Client: How does a small protein grip a site that combines exposed aromatic rings, charged side chains and a strand edge with backbone hydrogen bonds to offer? The target is Phhb from Scheffersomyces, and the starting design is an 85-residue minibinder.

Target: MSKLLGSKVVLEQLKVINSLGKTNRWSLQPLATNNGSSYLTAKYQLKTFKTTWKFLNEVAKTADELRHHPTIETTYNKIDIKLTTHDEENHVTELDLELAKAIEEIYTTKFDKSAS

Starting design: GYPPMDYAEILREMQRFVEEILRERGNPGEKELVIPQVEPSRLLFRLRYLDPDGVFVDMELEALEDEEGRPFYRIRMRFGRRPRN

In silico complex, binder last:
Amino acid sequence: MSKLLGSKVVLEQLKVINSLGKTNRWSLQPLATNNGSSYLTAKYQLKTFKTTWKFLNEVAKTADELRHHPTIETTYNKIDIKLTTHDEENHVTELDLELAKAIEEIYTTKFDKSAS
Amino acid sequence: GYPPMDYAEILREMQRFVEEILRERGNPGEKELVIPQVEPSRLLFRLRYLDPDGVFVDMELEALEDEEGRPFYRIRMRFGRRPRN
């Protein structure tokens, strides 16, 4: 019950997360179902294939620590991340927001040239 | 088969496979691995790589359950060299 979040709360938290990198990269998107399911999504682009994998490995390590894991698709140096909670019928929860924040922190502190 | 692995270990193994495939400059092949899990998971990882020389890698990690409801990951890989057209 209390795990599910209304879209207003999610959007407010996404503003906080996006402020870490001064971007609008994290957004809330509906799934193509009629039950109100949704996911958080962001796209990242790194400089090289090698750096892309370094980022992916940091994300994976964090996902294991939080015991919550993303859907990731990568093409060359581009990464598409989607977060939803499958056990909550693909609705966004605080776990999704926590992981999104952690991923954005990894990127902005370790991989974003403008932040270093 | 592999022993049970966490997500970070699985991605490192997938990275090792990709690097090996790229060193071999696209020798064609397919591979499927099954990795047992302790806890249910629904994560998916997909990698698509294609360079200007036509060397490609297509890998997919799926979290699945067997007939008895036991969780496992399946990694499917296809790789090779496509015509430049």

Consultant: Every structure and outcome here is predicted, and none is measured. Initially, the binder's first helix lies against target F49, W53 and A60, while its second strand pairs with the target's backbone at I72, T74 and Y76. Each step makes substitutions in the working design, meaning the best binder so far.

Client: What happens with D6→S and Y7→F, where the first helix begins?

Consultant: Predicted affinity increases. D6 sits near another negative charge, target D64, and serine replaces that likely repulsion with a hydrogen bond. F7 keeps tyrosine's contacts with target A60, H69 and P70 and also reaches I72. Either substitution could be responsible, and both carry forward.

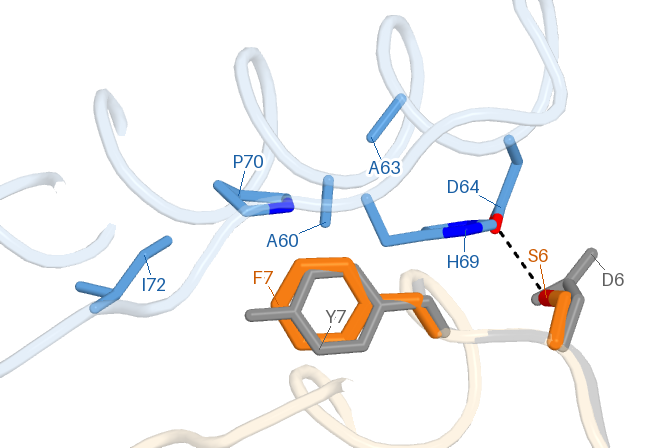
D6→S and Y7→F beside target A60, D64, H69, P70 and I72, with old side chains gray, new ones orange and target residues blue. In every panel, a dashed line is a polar contact in that particular model; a bond that most other predictions lack is treated as absent in the text.

Client: What about I21→F in the helix, V34→E in the first strand, R42→Y in the loop and R48→H in the second strand?

Consultant: The set is predicted to be advantageous and joins the working design. H48 retains the backbone bonds to target T74 and Y76 and adds a hydrogen bond to E73. Y42 rests against target H86 as arginine does, while E39 and S41 gain contacts with target R67 and H69. Positions 21 and 34 make no lasting contact before or after.

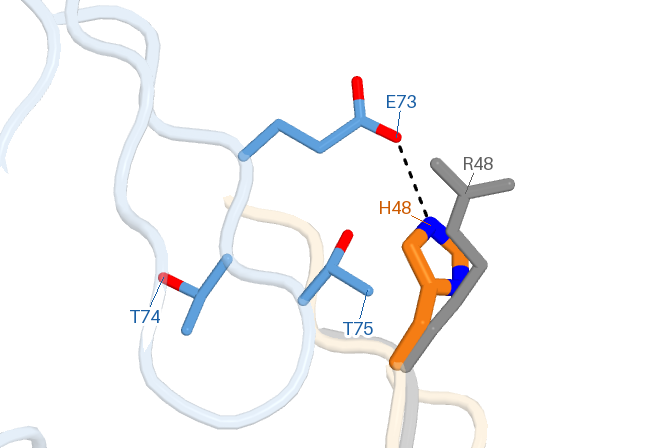
R48→H beside target E73, T74 and T75.

Client: And F7→V, with L44→H and R46→K on the second strand?

Consultant: Predicted affinity decreases, so they are dropped. The strand contacts persist, but valine loses the ring's contact with target P70, suggesting that it is too small for this spot.

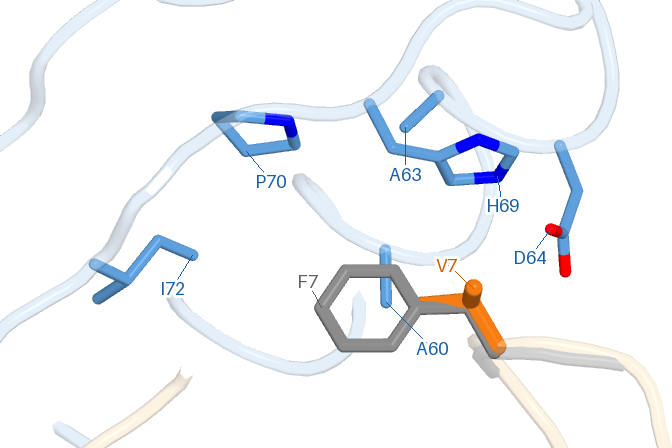
F7→V near target A60, H69 and P70.

Client: How do A8→F in the helix and R46→M and L47→H in the strand fare?

Consultant: They are predicted to be very damaging, and no reliable binding arrangement emerges. In the working design, A8 sits against target A60 and K61, and L47 against target F49, W53 and T74. Crowding at the first position or polarity at the second could be the cause.

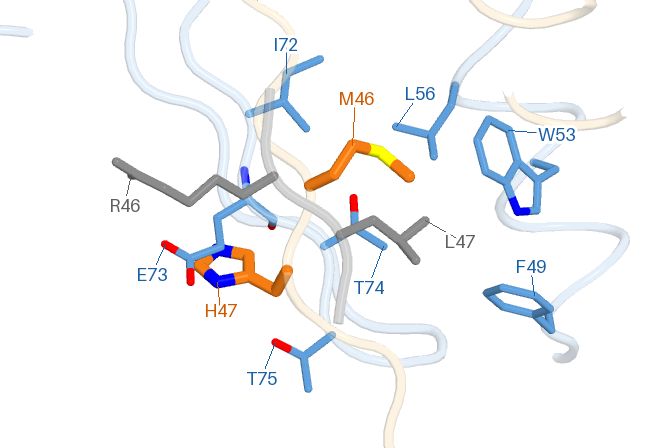
L47→H and R46→M laid onto the earlier pose, near target F49, W53, E73 and T74.

Client: Suppose the loop takes S41→A, Y42→H and L43→P.

Consultant: That is predicted to be helpful, and all three enter the working design. H42 adds a hydrogen bond to the existing contact with target H86, while positions 41 and 43 still touch target H69. Proline may also stiffen the approach to the strand, though the contributions cannot be separated.

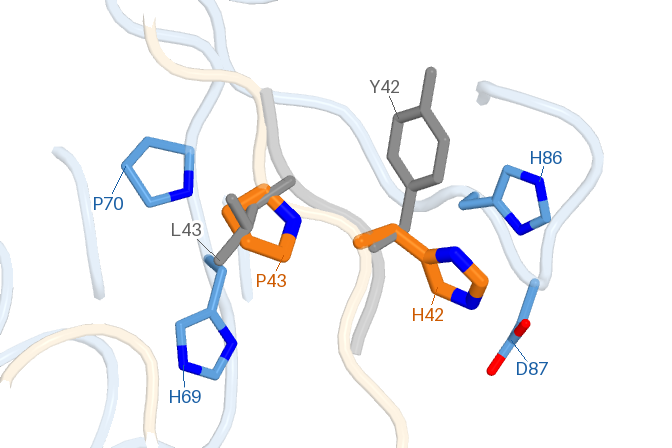
Y42→H and L43→P beside target H69, P70, H86 and D87.

Client: What of L11→D, R12→K and Q15→N along the helix, plus F45→M in the strand?

Consultant: Predicted affinity decreases sharply, leaving no trustworthy pose. L11 and F45 normally cover target W53 and L56, and Q15 hydrogen-bonds to target N57, which R12 only grazes. Burying aspartate's charge against that hydrophobic patch is a likely cost.

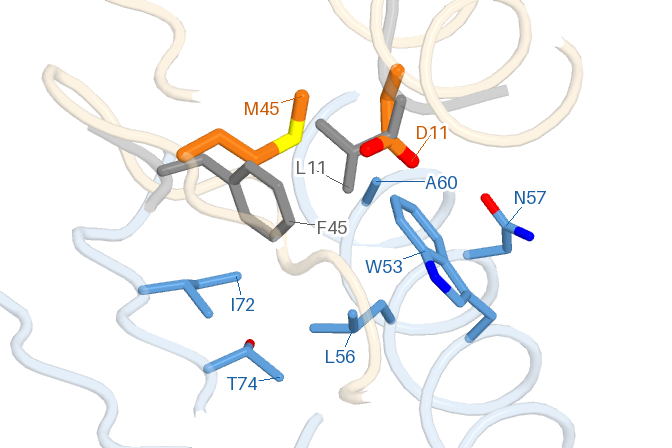
L11→D and F45→M laid onto the earlier pose, near target W53, L56 and I72.

Client: And E39→N and A41→G in the loop, with L44→V and L50→T in the strand?

Consultant: These are predicted to be tolerated, with no clear gain, so the working design stays. The salt bridge from E39 to target R67 goes, glycine only brushes target H69, and position 50 loses its backbone bond to target Y76. Those contacts appear dispensable. V44 preserves leucine's backbone pairing and its contact with target T71.

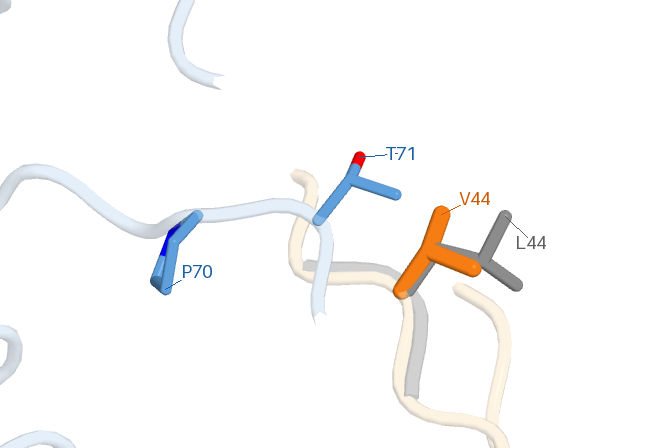
L44→V beside target P70 and T71.

Client: What follows from F7→A and Q15→L in the helix, together with F45→L?

Consultant: The step is predicted to be severely harmful. Alanine gives up most of the ring's packing, L15 cannot hydrogen-bond to target N57, and L45 keeps target I72 but loses W53 and L56. The helix also loses contacts from L11 and V18, suggesting a broadly loosened hydrophobic interface.

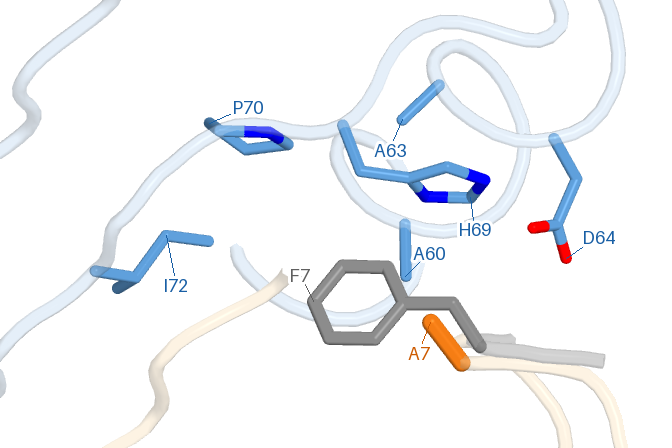
F7→A near target A60, D64, H69 and P70.

Client: How about F7→L with H48→R?

Consultant: Predicted affinity decreases. Arginine trades histidine's hydrogen bond to target E73 for a salt bridge and loses contact with T75. Leucine, like valine, fails to reach target P70, so hydrophobicity alone may not replace the ring at position 7.

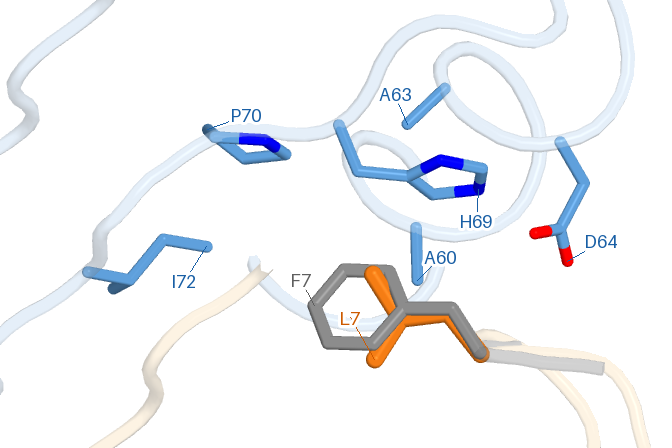
F7→L near target A60, H69 and P70.

Client: What do L44→V, L47→K and Y49→V do, all on the second strand?

Consultant: They are predicted to be highly damaging. The binder adopts a different pose, in which none of the three holds a steady contact. Since V44 appears in an earlier tolerated set, suspicion falls on putting a charge beside target F49 and W53 and on removing the binder's ring from target F49 and Y76.

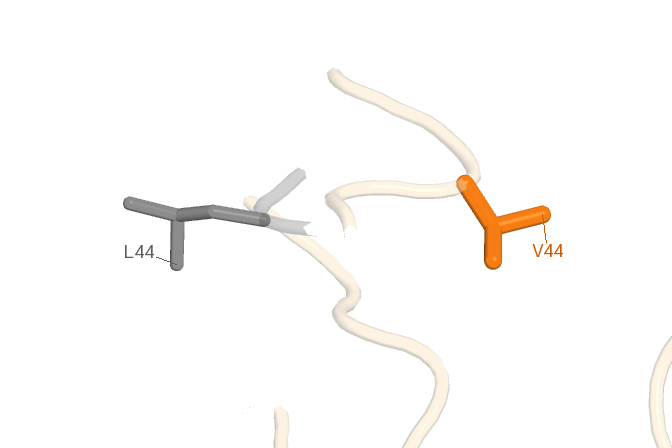
L44→V with the old binder laid onto the new pose, and no target residue near enough to draw.

Client: Take F7→V and M14→L in the helix, with E39→W in the loop.

Consultant: The combination is predicted to be harmful. Of phenylalanine's contacts, V7 retains only target H69. W39 lies against target D64 and R67 but gives up the salt bridge, and position 14 skims target W53 either way. The smaller side chain at position 7 is again a plausible cause.

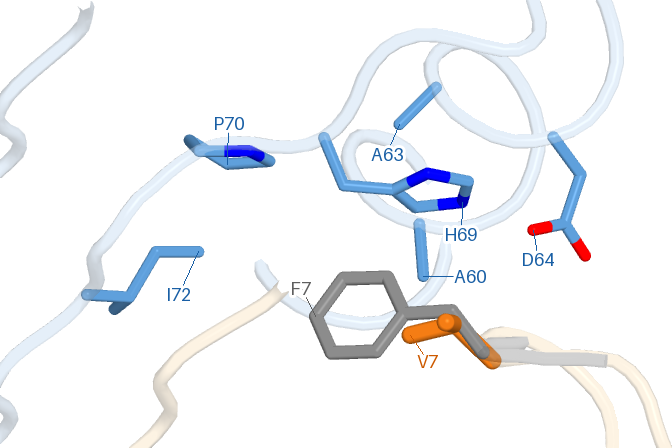
F7→V near target A60, D64, H69 and P70.

Client: And the strand substitutions L44→H and H48→Q?

Consultant: They are predicted to be harmless, but bring no clear benefit and are not kept. H44 makes the same contacts as leucine. Q48 loses the side-chain contacts with target E73 and T75, and R46 also leaves target E73. The backbone pairing survives, which seems to matter more at these positions.

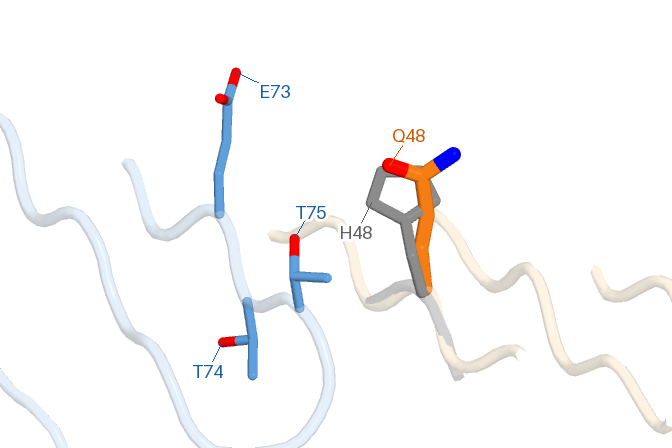
H48→Q beside target E73, T74 and T75.

Client: On that same strand, what about F45→L, R46→K, L50→H and D51→Q?

Consultant: Here predicted affinity decreases. K46 behaves like arginine, but L45 no longer reaches target W53 or L56, and positions 50 and 51 lose their backbone bonds to target Y76. L11 and L47 also shed contacts, so the F45 ring may help seat its neighbours.

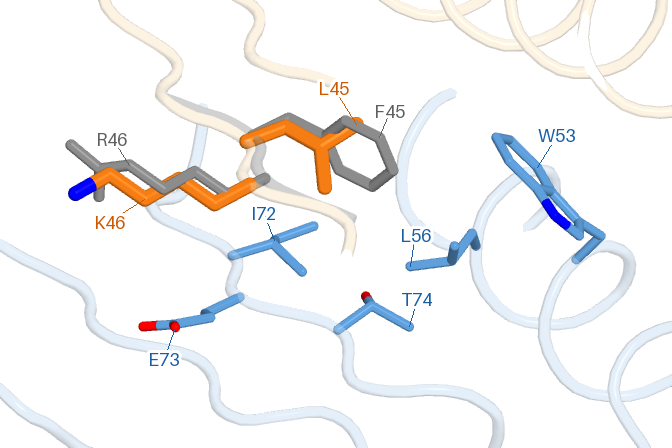
F45→L and R46→K near target W53, L56, I72 and E73.

Client: What is the effect of A41→E in the loop and Y49→S in the strand?

Consultant: Predicted affinity decreases greatly. E41 gains a hydrogen bond to target H69, but serine scarcely reaches target F49 and Y76, the rings that tyrosine lies against. L47 loses target F49 too. The missing aromatic packing probably outweighs the new bond.

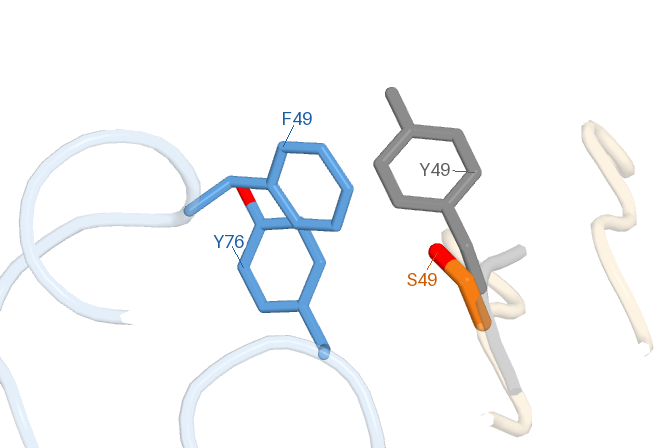
Binder Y49→S beside target F49 and Y76.

Client: Consider V18→L in the helix and V38→E in the loop.

Consultant: The pair is predicted to be damaging. L18 keeps target F49 and adds W53, and F7 gains target I72, but L22, A41 and L47 each lose a contact. Position 38 has no stable contact in either form. The larger leucine may shift the fit, although the contacts do not settle the cause.

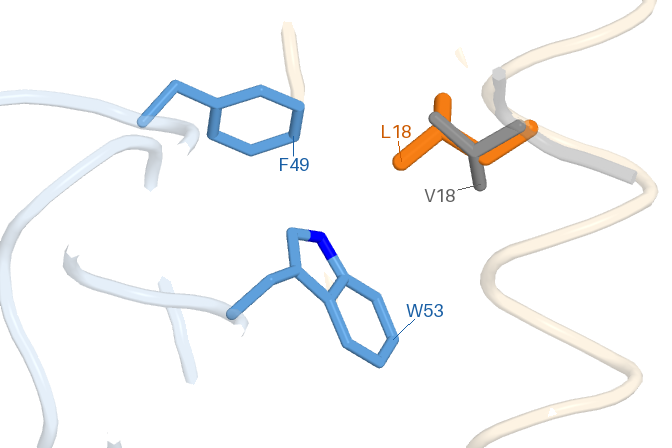
V18→L beside target F49 and W53.

Client: How does R12→Y in the helix fare alongside R46→N and L47→Q?

Consultant: This step is predicted to be very harmful, more so than the contacts readily explain. Position 12 still just grazes target N57, and Q47 keeps leucine's neighbours, while N46 and H48 lose contact with target E73. One possible cost is burying a polar amide against target F49 and W53.

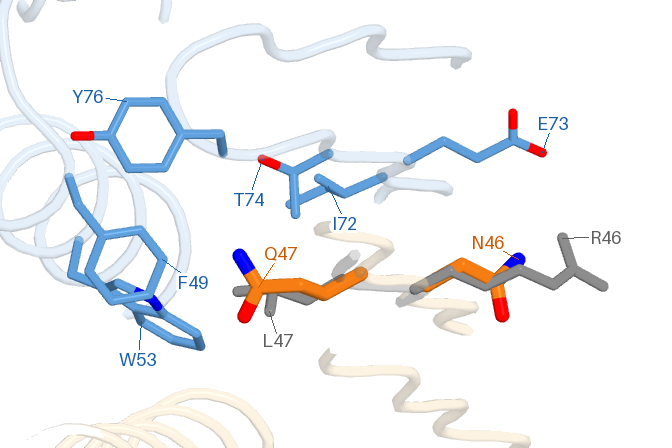
L47→Q and R46→N near target F49, W53, E73 and T74.

Client: What about H42→S in the loop, with F45→W and Y49→R in the strand?

Consultant: There is a large decrease in predicted affinity. Serine loses histidine's hold on target H86. W45 and R49 keep their predecessors' partners, yet F7 loses target P70 and L22 loses target F49. Extra bulk and charge may disturb the fit even where side chains still touch.

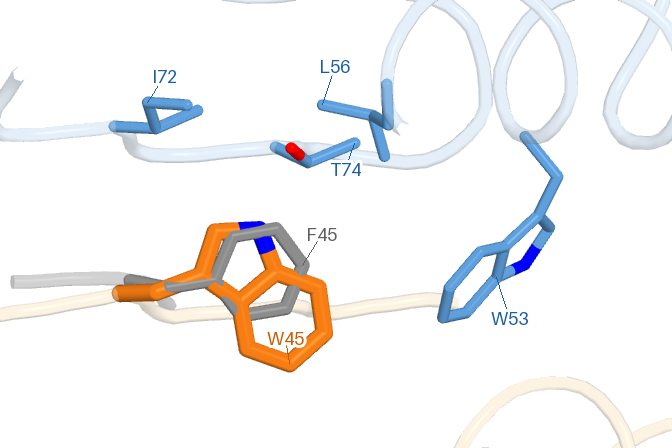
F45→W near target W53, L56, I72 and T74.

Client: And the helix substitutions A8→R and M14→F?

Consultant: Together they are predicted to be strongly damaging. R8 keeps alanine's contacts but brings a positive charge close to target K61. F7 loses target P70 and its backbone bond to D64, and L11 loses target L56. Position 14 remains at the fringe of target W53, so repulsion and crowding at position 8 seem the likelier explanation.

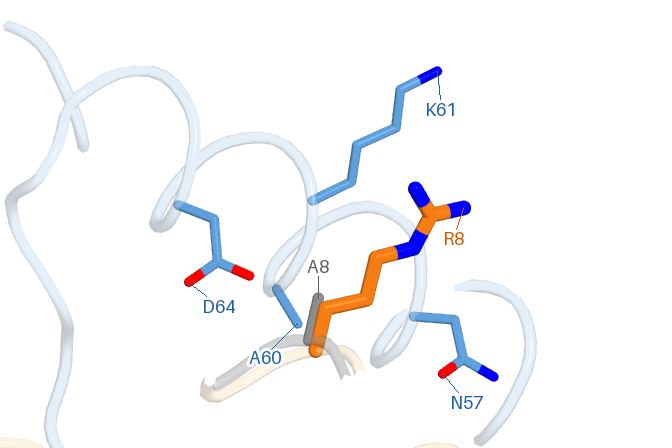
A8→R near target N57, A60, K61 and D64.

Client: What comes of L11→D and V18→S in the helix, with F45→L and Y49→F in the strand?

Consultant: Predicted affinity decreases steeply, and no dependable pose remains. L11, V18 and F45 ordinarily cover the patch formed by target F49, W53 and L56, so making them polar or smaller probably undermines it. The effect of removing the binder's Y49 hydroxyl cannot be judged in this company.

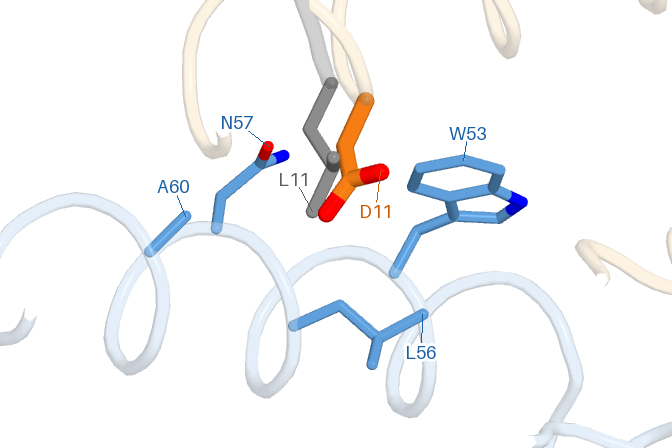
L11→D laid onto the earlier pose, near target W53, L56, N57 and A60.

Client: Which design comes out best overall?

Consultant: The working design from the fifth step, which is predicted to be far better than the start. It carries D6→S, Y7→F, I21→F, V34→E, S41→A, R42→H, L43→P and R48→H.

Final design: GYPPMSFAEILREMQRFVEEFLRERGNPGEKELEIPQVEPAHPLFRLHYLDPDGVFVDMELEALEDEEGRPFYRIRMRFGRRPRN

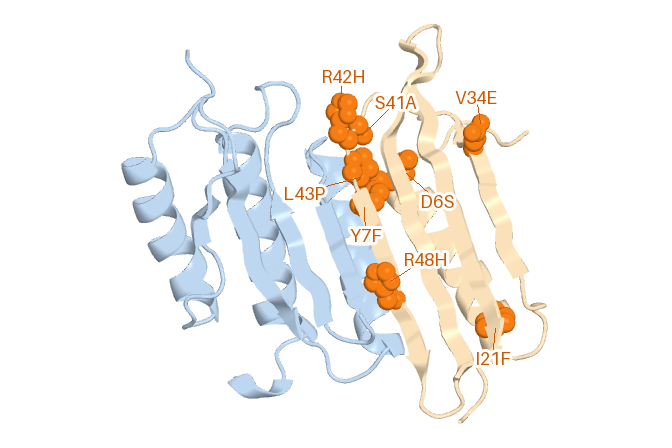
The whole final complex, with the target pale blue, the binder pale orange and side chains that differ from the start as orange spheres.

Client: So what does this target want from a binder?

Consultant: The predictions favor a closely fitted hydrophobic face built from a helix and a strand. Binder L11, V18, L22, F45 and L47 cover target F49, W53 and L56, with Q15 hydrogen-bonding to target N57 alongside. Aromatic rings suit both ends: binder F7 against target A60, H69 and P70, and binder Y49 against target F49 and Y76.

They also favor keeping the strand paired through the backbone of binder positions 44, 46 and 48, with some freedom of side chain at 44 and 48. Around the rim, the preferred design has a neutral hydrogen-bonding residue at 6 for target D64, a small residue at 8, and histidine at 42 for target H86.

The changes to avoid appear to be shrinking the rings at binder positions 7, 45 and 49, adding polarity at 11 or 47, adding bulk at 8, 18 or 45, and placing like charges beside target D64 or K61. Because every step combines substitutions, each of these preferences remains an inference.